The starting design was an antibody Fv modelled against a peptidyl-prolyl cis-trans isomerase from Pseudomonadota, with the heavy chain supplying most of the nonpolar contact.

Target sequence: MPIRVSAMSSPSVPVVTENAYLTLHYRLASLEGEDIVSTFNENPATLQFGQGQLAPFLESCLLGLPEGAHQTFELAPAQAFGERTDELVQRISRATLEENSSMDEQYRIGDLVDFAAPGGGRFAGILRAMDDDGAIFDFNHPLAGQTLKFEVKIIGIL

Starting design: VH: QVQLVQSGAEVKKPGSSVKVSCKASGGSFLLSFFSWVRQAPGQGLEYLGWIFSLYDMTKYNEKFKGRVTITADKSTSTAYMELSSLRSEDTAVYYCARLSLQDDDDSNGFYWGQGTMVTVSS VL: DVVMTQSPLSLPVTLGQPASISCRSSQSLLNGKGNSSLYWFQQRPGQSPRRLIYKVSNRDSGVPDRFSGSGSGTDFTLKISRVEAEDVGVYYCMQYAFSPPTFGQGTKLEIK

Predicted starting complex, target first:
């Protein structure tokens, strides 16, 4: 007959807190159901909350979820990658393209071009048009304006 | 004309916070990096961090991690720096500086605000 | 952090004579296009810094041609061919290639 070795734990399960070490399945998909990323047909992921392994808006969905939770969150653009805005469509001078971007003669309309930020940061835009004096770039996130589904299954919390 | 106008001088007690504003005019606010640099009396220049207005992307000097927050308000063309848990050694002039990506002749130049004196005294 | 080391820290100069300020970085500042993100600023007492030189050798608009910058990689120099009274102030180099951006200690130029 097995001896009961602990009664210190209540039957309640742990919940996700900041800095928790998590094992989970997750899926980020469009509202239409097209997967952007999913672990559900693979091994579950292991991550630590707050280490940048998930975007902050995805991590915020995890706070307070109990071990064993299986939930799907619907995230409006304001809760996810934001709305598209015409302010993020900008003309960049030829001088700036030559000094601060990866753009060269092989780039075509629709390509993603990298730009250097001061101190080693980087950002990107989609090439929309070009002429002899510069180019027009769309700096909206590709998923901006989209409602997303974030499915989460919490397997373990440490 | 690129111009940066900062909020006025502040006197603060240790343990409090200060928020300095930097209103920009001229150039593209969205395609600008707004940096914050401080100078203690009689000392050199020390970098705090920057924000890229387009994405609200920030980078902080690790020395100030957890105490400095830099933000931008696109609707008012204003950048902000907030420094919390103030100490007497935080007494300094705080400068904002702007680097615009849309300058055809100089995309990497710094244009400086007039500075904001912050005095932390018990 | 990339350390920027200026020499000298104090520079008394006779009017009309040349001045030279050295700036050394702890790592190469060359980018993939062969440029170095090294800047020179002048700060007069009680004023904000003023940009003098960007990207090693390019004078800002309105900067007299007696100011010149040179160097590459880790070693950089600001020269003033003939010092004038309005040149009094503190001169800083700054690197912008690595995060965080960092400044030299400053060189105080004085007329002796």
């Amino acid at each position: 007959m097995p001896i009961r070795v602990s009664a210190m734990s209540s039957p309640s399960v742990p919940v996700v807190t900041e800095n928790a070490y998590l094992t989970l399945h997750y899926r980020l998909a469009s509202l239409e159901g097209e997967d952007i990323v999913s672990t559900f047909n693979e091994n579950p992921a292991t991550l630590q909350f707050g280490q940048g392994q998930l975007a902050p808006f995805l991590e915020s969905c995890l706070l307070g979820l109990p071990e064993g939770a299986h939930q799907t969150f619907e995230l409006a653009p304001a809760q996810a990658f934001g709305e598209r805005t015409d302010e993020l469509v900008q003309r960049i001078s030829r001088a700036t393209l030559e000094e601060n971007s990866s753009m060269d003669e092989q780039y075509r309309i629709g390509d993603l071009v990298d730009f250097a930020a001061p101190g080693g940061g980087r950002f990107a835009g989609i090439l929309r048009a070009m002429d002899d004096d510069g180019a027009i770039f769309d700096f909206n996130h590709p998923l901006a304006g989209q409602t997303l589904k974030f499915e989460v299954k919490i397997i373990g919390i440490l | 004309q690129v111009q940066l106008v900062q909020s006025g001088a502040e006197v603060k007690k240790p343990g409090s916070s200060v928020k300095v504003s930097c209103k920009a005019s001229g150039g593209s606010f969205l395609l600008s990096f707004f940096s914050w640099v401080r100078q203690a009396p009689g000392q050199g220049l020390e970098y705090l961090g920057w924000i890229f207005s387009l994405y609200d992307m920030t980078k902080y000097n690790e020395k100030f991690k957890g105490r400095v927050t830099i933000t931008a308000d696109k609707s008012t063309s204003t950048a902000y720096m907030e420094l919390s848990s103030l100490r007497s050694e935080d007494t300094a002039v705080y400068y904002c500086a702007r680097l615009s990506l849309q300058d055809d002749d100089d995309s990497n130049g710094f244009y400086w605000g007039q500075g904001t004196m912050v005095t932390v005294s018990s | 952090d990339v350390v920027m080391t200026q020499s000298p820290l104090s520079l008394p100069v006779t009017l009309g004579q040349p001045a030279s300020i050295s700036c050394r970085s702890s790592q190469s500042l060359l980018n993939g296009k062969g440029n170095s993100s090294l800047y020179w600023f002048q700060q007069r007492p009680g004023q904000s810094p003023r940009r003098l030189i960007y990207k090693v050798s390019n004078r800002d608009s309105g900067v007299p041609d007696r100011f010149s910058g040179s160097g590459s990689g880790t070693d950089f120099t600001l020269k003033i061919s003939r010092v004038e009274a309005e040149d009094v102030g503190v001169y800083y180099c700054m690197q912008y290639a690595f995060s965080p951006p960092t400044f030299g200690q400053g060189t105080k130029l004085e007329i002796k």

Numbering is sequential along each chain. Heavy Leu31 lay against target Gln90 and Ile92, while heavy Phe52, Leu54, Tyr55 and Leu101 gathered around target Phe123 and Phe139. Both chains met the target loop at Pro118 and Gly119, and light Lys33 and Lys55 reached target Glu98 and Glu99 on a helix. All structures and outcomes were computational, with each verdict resting on a predicted interface rather than an experiment.

## Design 1

Heavy Phe33 to Trp, light Lys55 to His and light Phe98 to Leu were introduced together. Phe33 had rested on target Ala117 and Pro118, Lys55 had formed a salt bridge with target Glu99, and Phe98 had grazed target Gly119. The design was predicted to bind worse. No reliable pose emerged, leaving crowding by the larger ring and loss of the charge pair as possible causes.

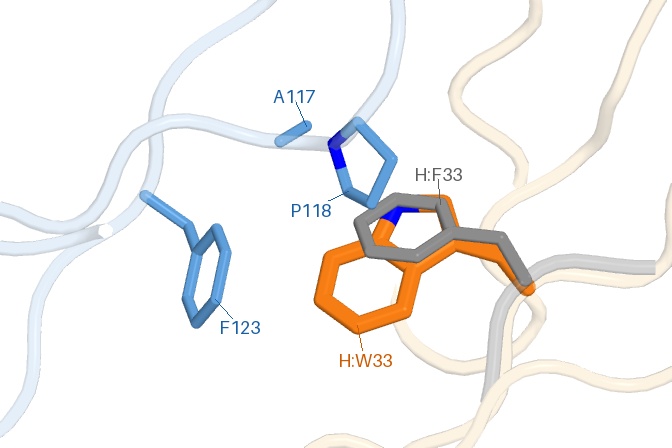
Heavy Phe33 to Trp beside target Ala117, Pro118 and Phe123, with the old side chain gray, the new one orange and target residues blue. In every panel, a dashed line is a polar contact in that particular model; the text follows the consensus of the predictions, so the two can differ.

## Design 2

Heavy Leu54 to Asn accompanied light Tyr96 to Phe and Phe98 to Tyr. Leu54 had touched target Leu88 and Phe139, Tyr96 had met target Pro118 and Gly119, and Phe98 had brushed Gly119. The combination came out behind in the prediction. Its placement was uncertain, although a polar asparagine may have suited the hydrophobic patch poorly.

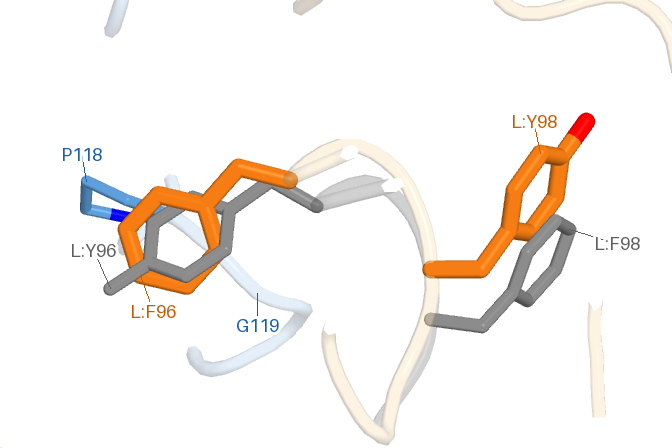
Light Tyr96 to Phe and Phe98 to Tyr near target Pro118 and Gly119.

## Design 3

Light Phe98 to His changed only the ring that skimmed target Gly119. Predicted binding was essentially unchanged. Histidine made the same marginal contact, suggesting that the phenyl ring contributed little.

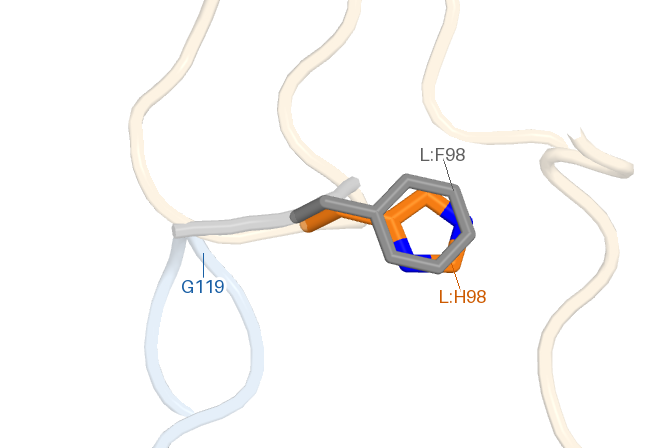
Light Phe98 to His beside target Gly119.

## Design 4

Heavy Ser107 to Asp was combined with light Phe98 to Val and Ser99 to Ile. Ser107 had made no lasting contact, and both light residues had only grazed target Gly119. The set was computed to be unfavorable. Branched side chains may have fitted badly against the target loop, but there was no dependable pose to confirm this.

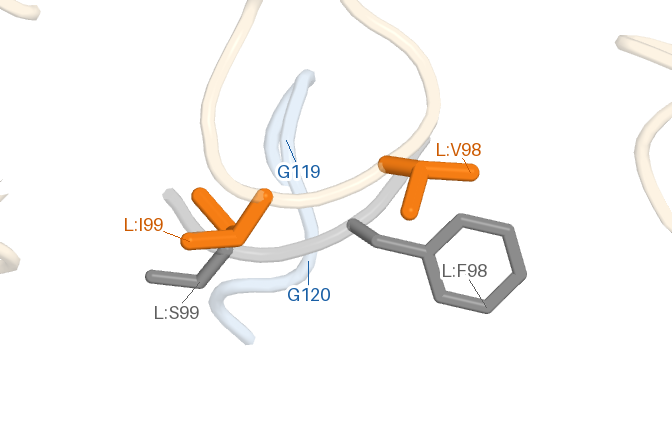
Light Ser99 to Ile and Phe98 to Val near target Gly119 and Gly120.

## Design 5

Heavy Phe33 to Met replaced the ring lying on target Ala117 and Pro118. This single mutation was predicted to bind worse. The complex could not be placed with confidence; a flexible methionine probably lacked the flat face that an aromatic ring offers to proline.

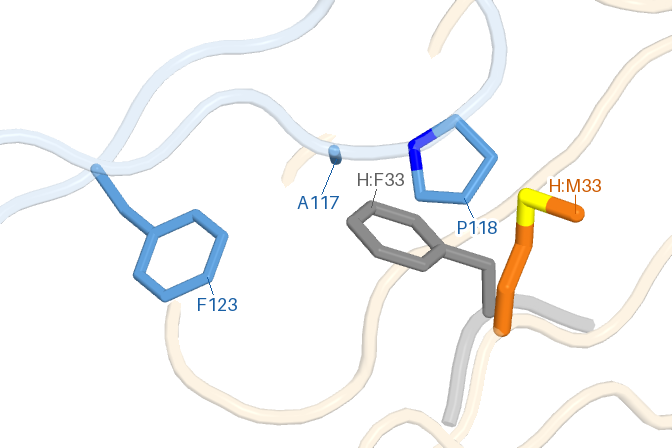
Heavy Phe33 to Met beside target Ala117, Pro118 and Phe123.

## Design 6

Light Tyr96 to Thr shortened a residue that touched target Pro118 and shared a backbone hydrogen bond with target Gly119. The design finished level with the parent sequence, still the starting design. Both contacts survived, so the aromatic ring appeared dispensable.

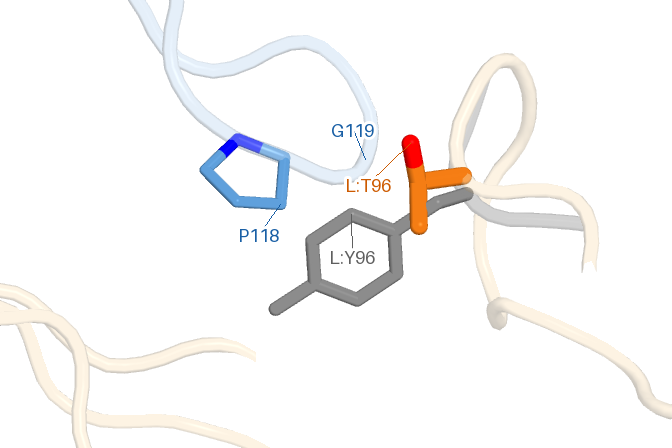
Light Tyr96 to Thr beside target Pro118 and Gly119.

## Design 7

The light chain received Val56 to Ala, Tyr96 to Ile and Phe98 to His. Val56 had no stable target contact, whereas the two rings bordered the target's Pro118–Gly119 loop. This design came out ahead in the prediction and became the parent sequence. Ile96 kept the backbone bond to Gly119, His98 only brushed that residue, and Ala56 remained out of contact. These contacts did not explain the gain, and His98 alone had been neutral.

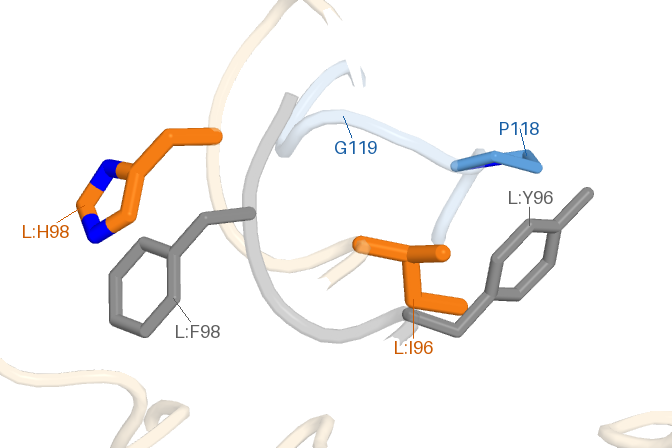
Light Tyr96 to Ile and Phe98 to His near target Pro118 and Gly119.

## Design 8

The heavy chain received Leu31 to Tyr, Phe33 to Asn and Leu101 to Ile. On the target, Leu31 had contacted Gln90 and Ile92, Phe33 had covered Ala117, Pro118 and Phe123, and Leu101 had met Thr96 and Phe123. Predicted binding was far worse. With no trustworthy pose and several hydrophobic contacts altered at once, the loss could not be apportioned.

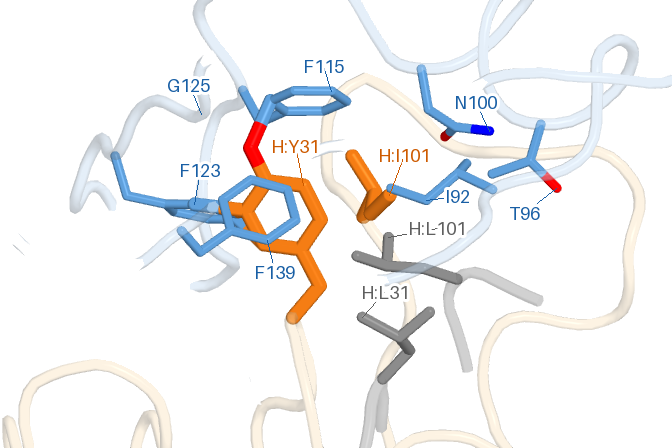
Heavy Leu31 to Tyr and Leu101 to Ile among target Ile92, Thr96 and Phe123.

## Design 9

Heavy Met57 to Tyr, heavy Asp103 to Glu and light Pro101 to Leu all altered residues without a persistent target contact. Together they were computed to be favorable and were carried forward. Leu101 of the light chain now reached target Pro118, and the backbone of heavy Glu103 hydrogen-bonded to target Thr96, while Tyr57 stayed out of contact. These gains may have outweighed both the proximity of Glu103 to the like-charged target Glu99 and a lost hydrogen bond between heavy Tyr55 and the backbone of target Ala124.

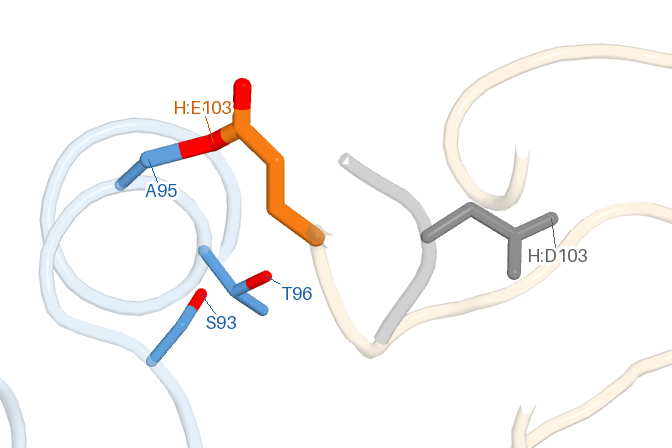
Heavy Asp103 to Glu near target Ser93, Ala95 and Thr96.

## Design 10

Light Leu101 to Phe enlarged the new neighbor of target Pro118. The prediction hardly moved, and leucine was retained. Phenylalanine also lay on the proline, suggesting that either nonpolar group served. Elsewhere, contacts with target Thr96 and Glu99 were gained, while a salt bridge from heavy Lys74 to target Glu87 was lost.

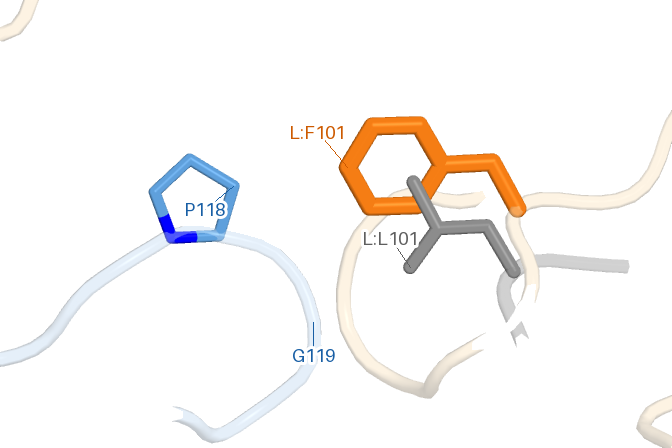
Light Leu101 to Phe beside target Pro118 and Gly119.

## Design 11

Light Ser99 to Arg replaced a residue that by now sat against target Gly119 and formed a backbone hydrogen bond with it. The mutation came out behind in the prediction. Arginine still touched Gly119 but lost that bond, and the heavy Lys74 salt bridge disappeared, although light Lys33 and Asn35 gained contacts with target Glu99. The long side chain may have prevented the backbones from approaching closely.

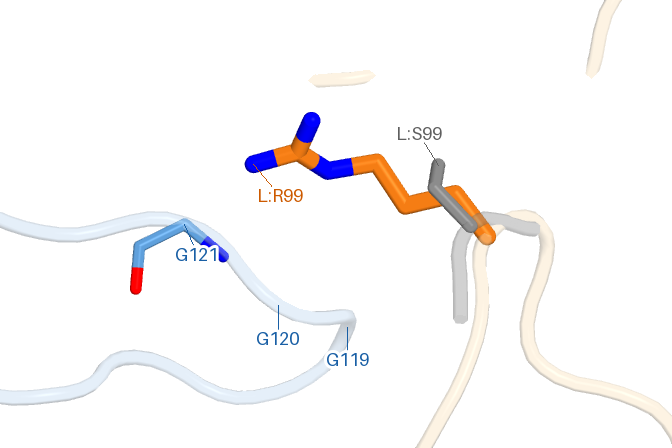
Light Ser99 to Arg beside target Gly119, Gly120 and Gly121.

## Design 12

Heavy Leu31 to Tyr was tested alone, at the contact with target Gln90 and Ile92. It was computed to be strongly unfavorable. No credible pose remained, plausibly because a large, rigid phenol could not fit where leucine met the target strand. This mutation might therefore have sufficed for the loss in Design 8.

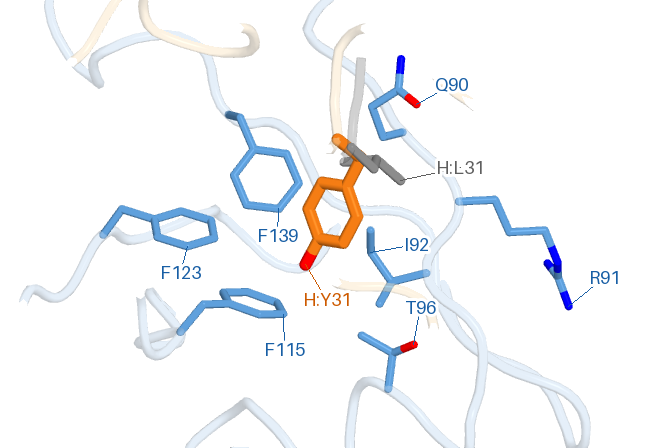
Heavy Leu31 to Tyr near target Gln90, Arg91 and Ile92.

## Design 13

Heavy Leu101 to Thr was joined by light Lys33 to Tyr and Ala97 to Ser. Leu101 had rested on target Phe123 and bonded through its backbone to target Thr96. Lys33 had hydrogen-bonded to the target backbone at Glu98 and Ser101, and Ala97 at Gly120. The design was predicted to bind far worse.

Thr101 lost both leucine contacts and merely skimmed target Ile92 and Thr96, and the heavy Lys74 salt bridge was again absent. Tyr33 lay against target Asn100, Ser101, Ser102 and Ala116 and hydrogen-bonded to target Arg122, while Ser97 kept its backbone bond. Losing the leucine was a plausible cause, though it was not isolated.

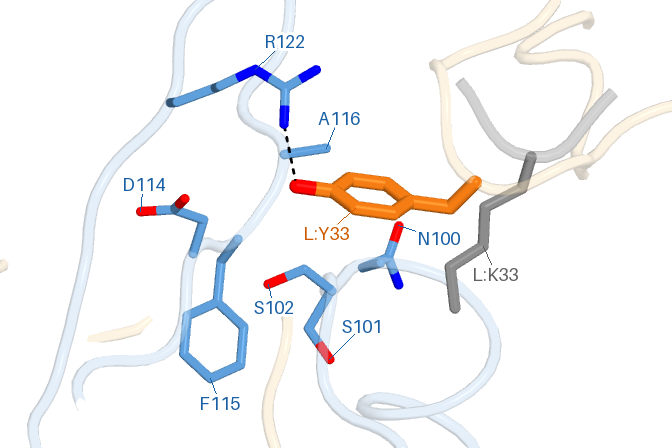
Light Lys33 to Tyr near target Asn100, Ser101, Ala116 and Arg122.

## Design 14

Heavy Tyr55 to Leu replaced a residue that contacted target Phe123 and Phe139 and hydrogen-bonded to the latter's backbone. The design was predicted to bind better and became the parent sequence. Leucine gave up Phe139 but spanned target Leu88 and Phe123. Heavy Leu54 also reached target Gln90, heavy Tyr57 met target Phe123, and the heavy Leu101 backbone bonded to target Asn100. The smaller side chain probably let the surrounding loops settle closer.

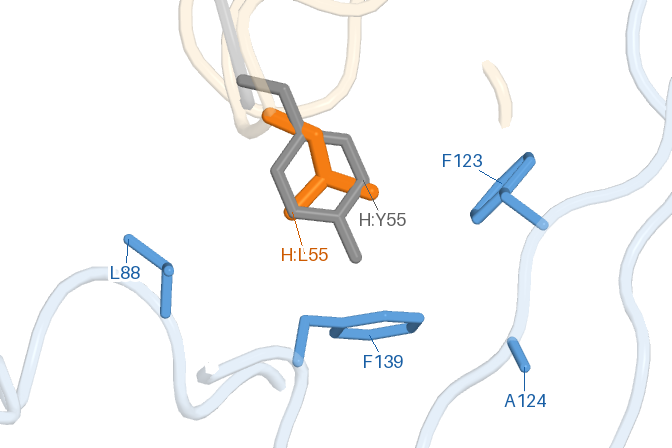
Heavy Tyr55 to Leu among target Leu88, Phe123 and Phe139.

## Design 15

Heavy Glu103 to Tyr came with light Lys33 to Asn and Lys55 to Glu. Glu103 had lain along target Ala95, Thr96 and Glu99 and bonded to Asn100. Lys33 had engaged target Glu98, Glu99 and Ser101, and Lys55 had paired with Glu99. Predicted binding stayed about the same, and the parent sequence was kept. Tyr103 and Asn33 preserved most contacts, while Glu55 replaced the salt bridge with like charges. Either that bridge mattered little, or removing the charge at heavy position 103 compensated.

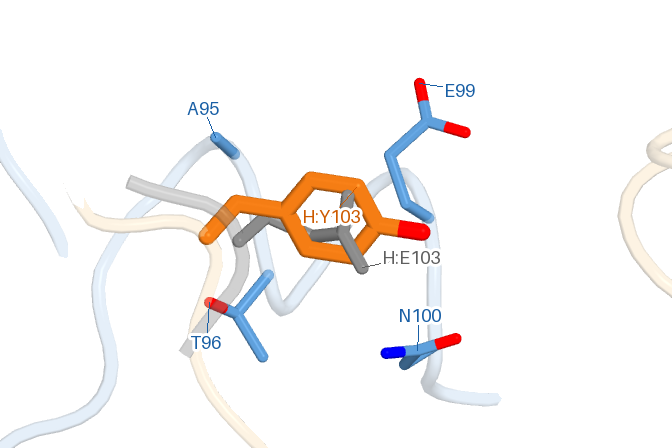
Heavy Glu103 to Tyr along target Ala95, Thr96, Glu99 and Asn100.

## Design 16

The heavy chain received Phe33 to Leu, Trp50 to Phe and Tyr57 to Asn. Between them, the original rings had covered target Ala117, Pro118 and Phe123, with Trp50 also hydrogen-bonding to the Pro118 backbone. The design came out far behind in the prediction. Leu33 retained only Pro118, Phe50 scarcely reached it, and Asn57 made no lasting contact. Heavy Leu99 gained contact with Pro118, but heavy Leu55 and Leu101 each lost interactions, suggesting that the aromatic group had jointly supported the wider interface.

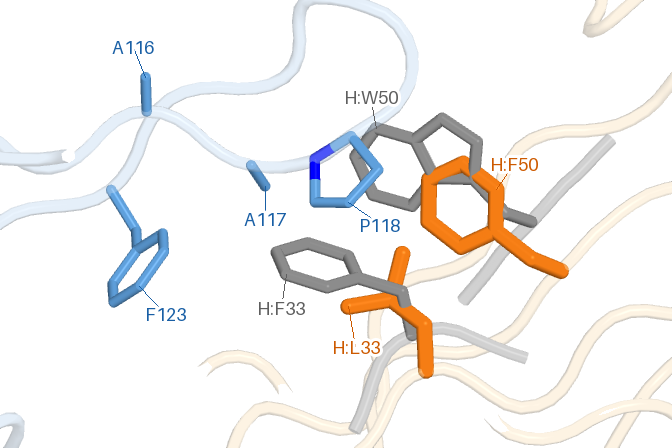
Heavy Phe33 to Leu and Trp50 to Phe near target Ala117, Pro118 and Phe123.

## The final design and the target's preferences

Design 14 was the best overall and was predicted to bind far better than the start, although its modelled interface was only moderately confident. It carried heavy Tyr55 to Leu, Met57 to Tyr and Asp103 to Glu, with light Val56 to Ala, Tyr96 to Ile, Phe98 to His and Pro101 to Leu.

Final sequence: VH: QVQLVQSGAEVKKPGSSVKVSCKASGGSFLLSFFSWVRQAPGQGLEYLGWIFSLLDYTKYNEKFKGRVTITADKSTSTAYMELSSLRSEDTAVYYCARLSLQEDDDSNGFYWGQGTMVTVSS VL: DVVMTQSPLSLPVTLGQPASISCRSSQSLLNGKGNSSLYWFQQRPGQSPRRLIYKASNRDSGVPDRFSGSGSGTDFTLKISRVEAEDVGVYYCMQIAHSPLTFGQGTKLEIK

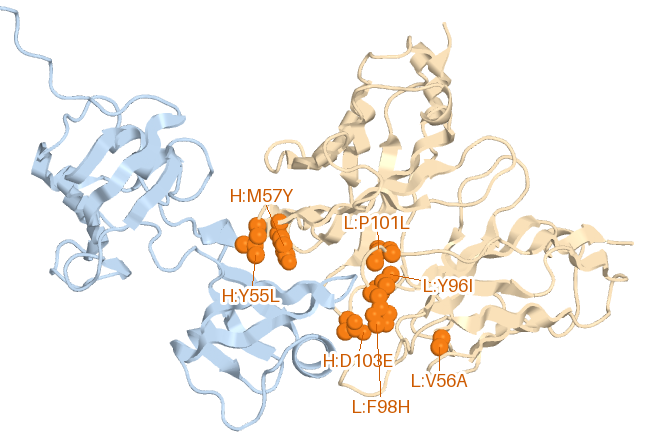
The final complex, with the target pale blue, the binder pale orange and side chains differing from the start as orange spheres.

The predictions favored a closely fitted hydrophobic core, with leucines at heavy positions 31, 54, 55 and 101 against target Leu88, Ile92, Phe123 and Phe139. Around target Pro118, they favored aromatic heavy Phe33 and Trp50, with leucine or phenylalanine at light position 101. Target Gly119 was held by backbone hydrogen bonds, which tolerated several side chains at light position 96 but appeared to need a small one at light position 99. The polar contacts around target Glu99 seemed more forgiving. The changes to avoid were tyrosine at heavy position 31, replacement of heavy Phe33 and bulk at light position 99. Small polar residues at heavy positions 54 and 101 also looked unfavorable, although they were tested only alongside other mutations.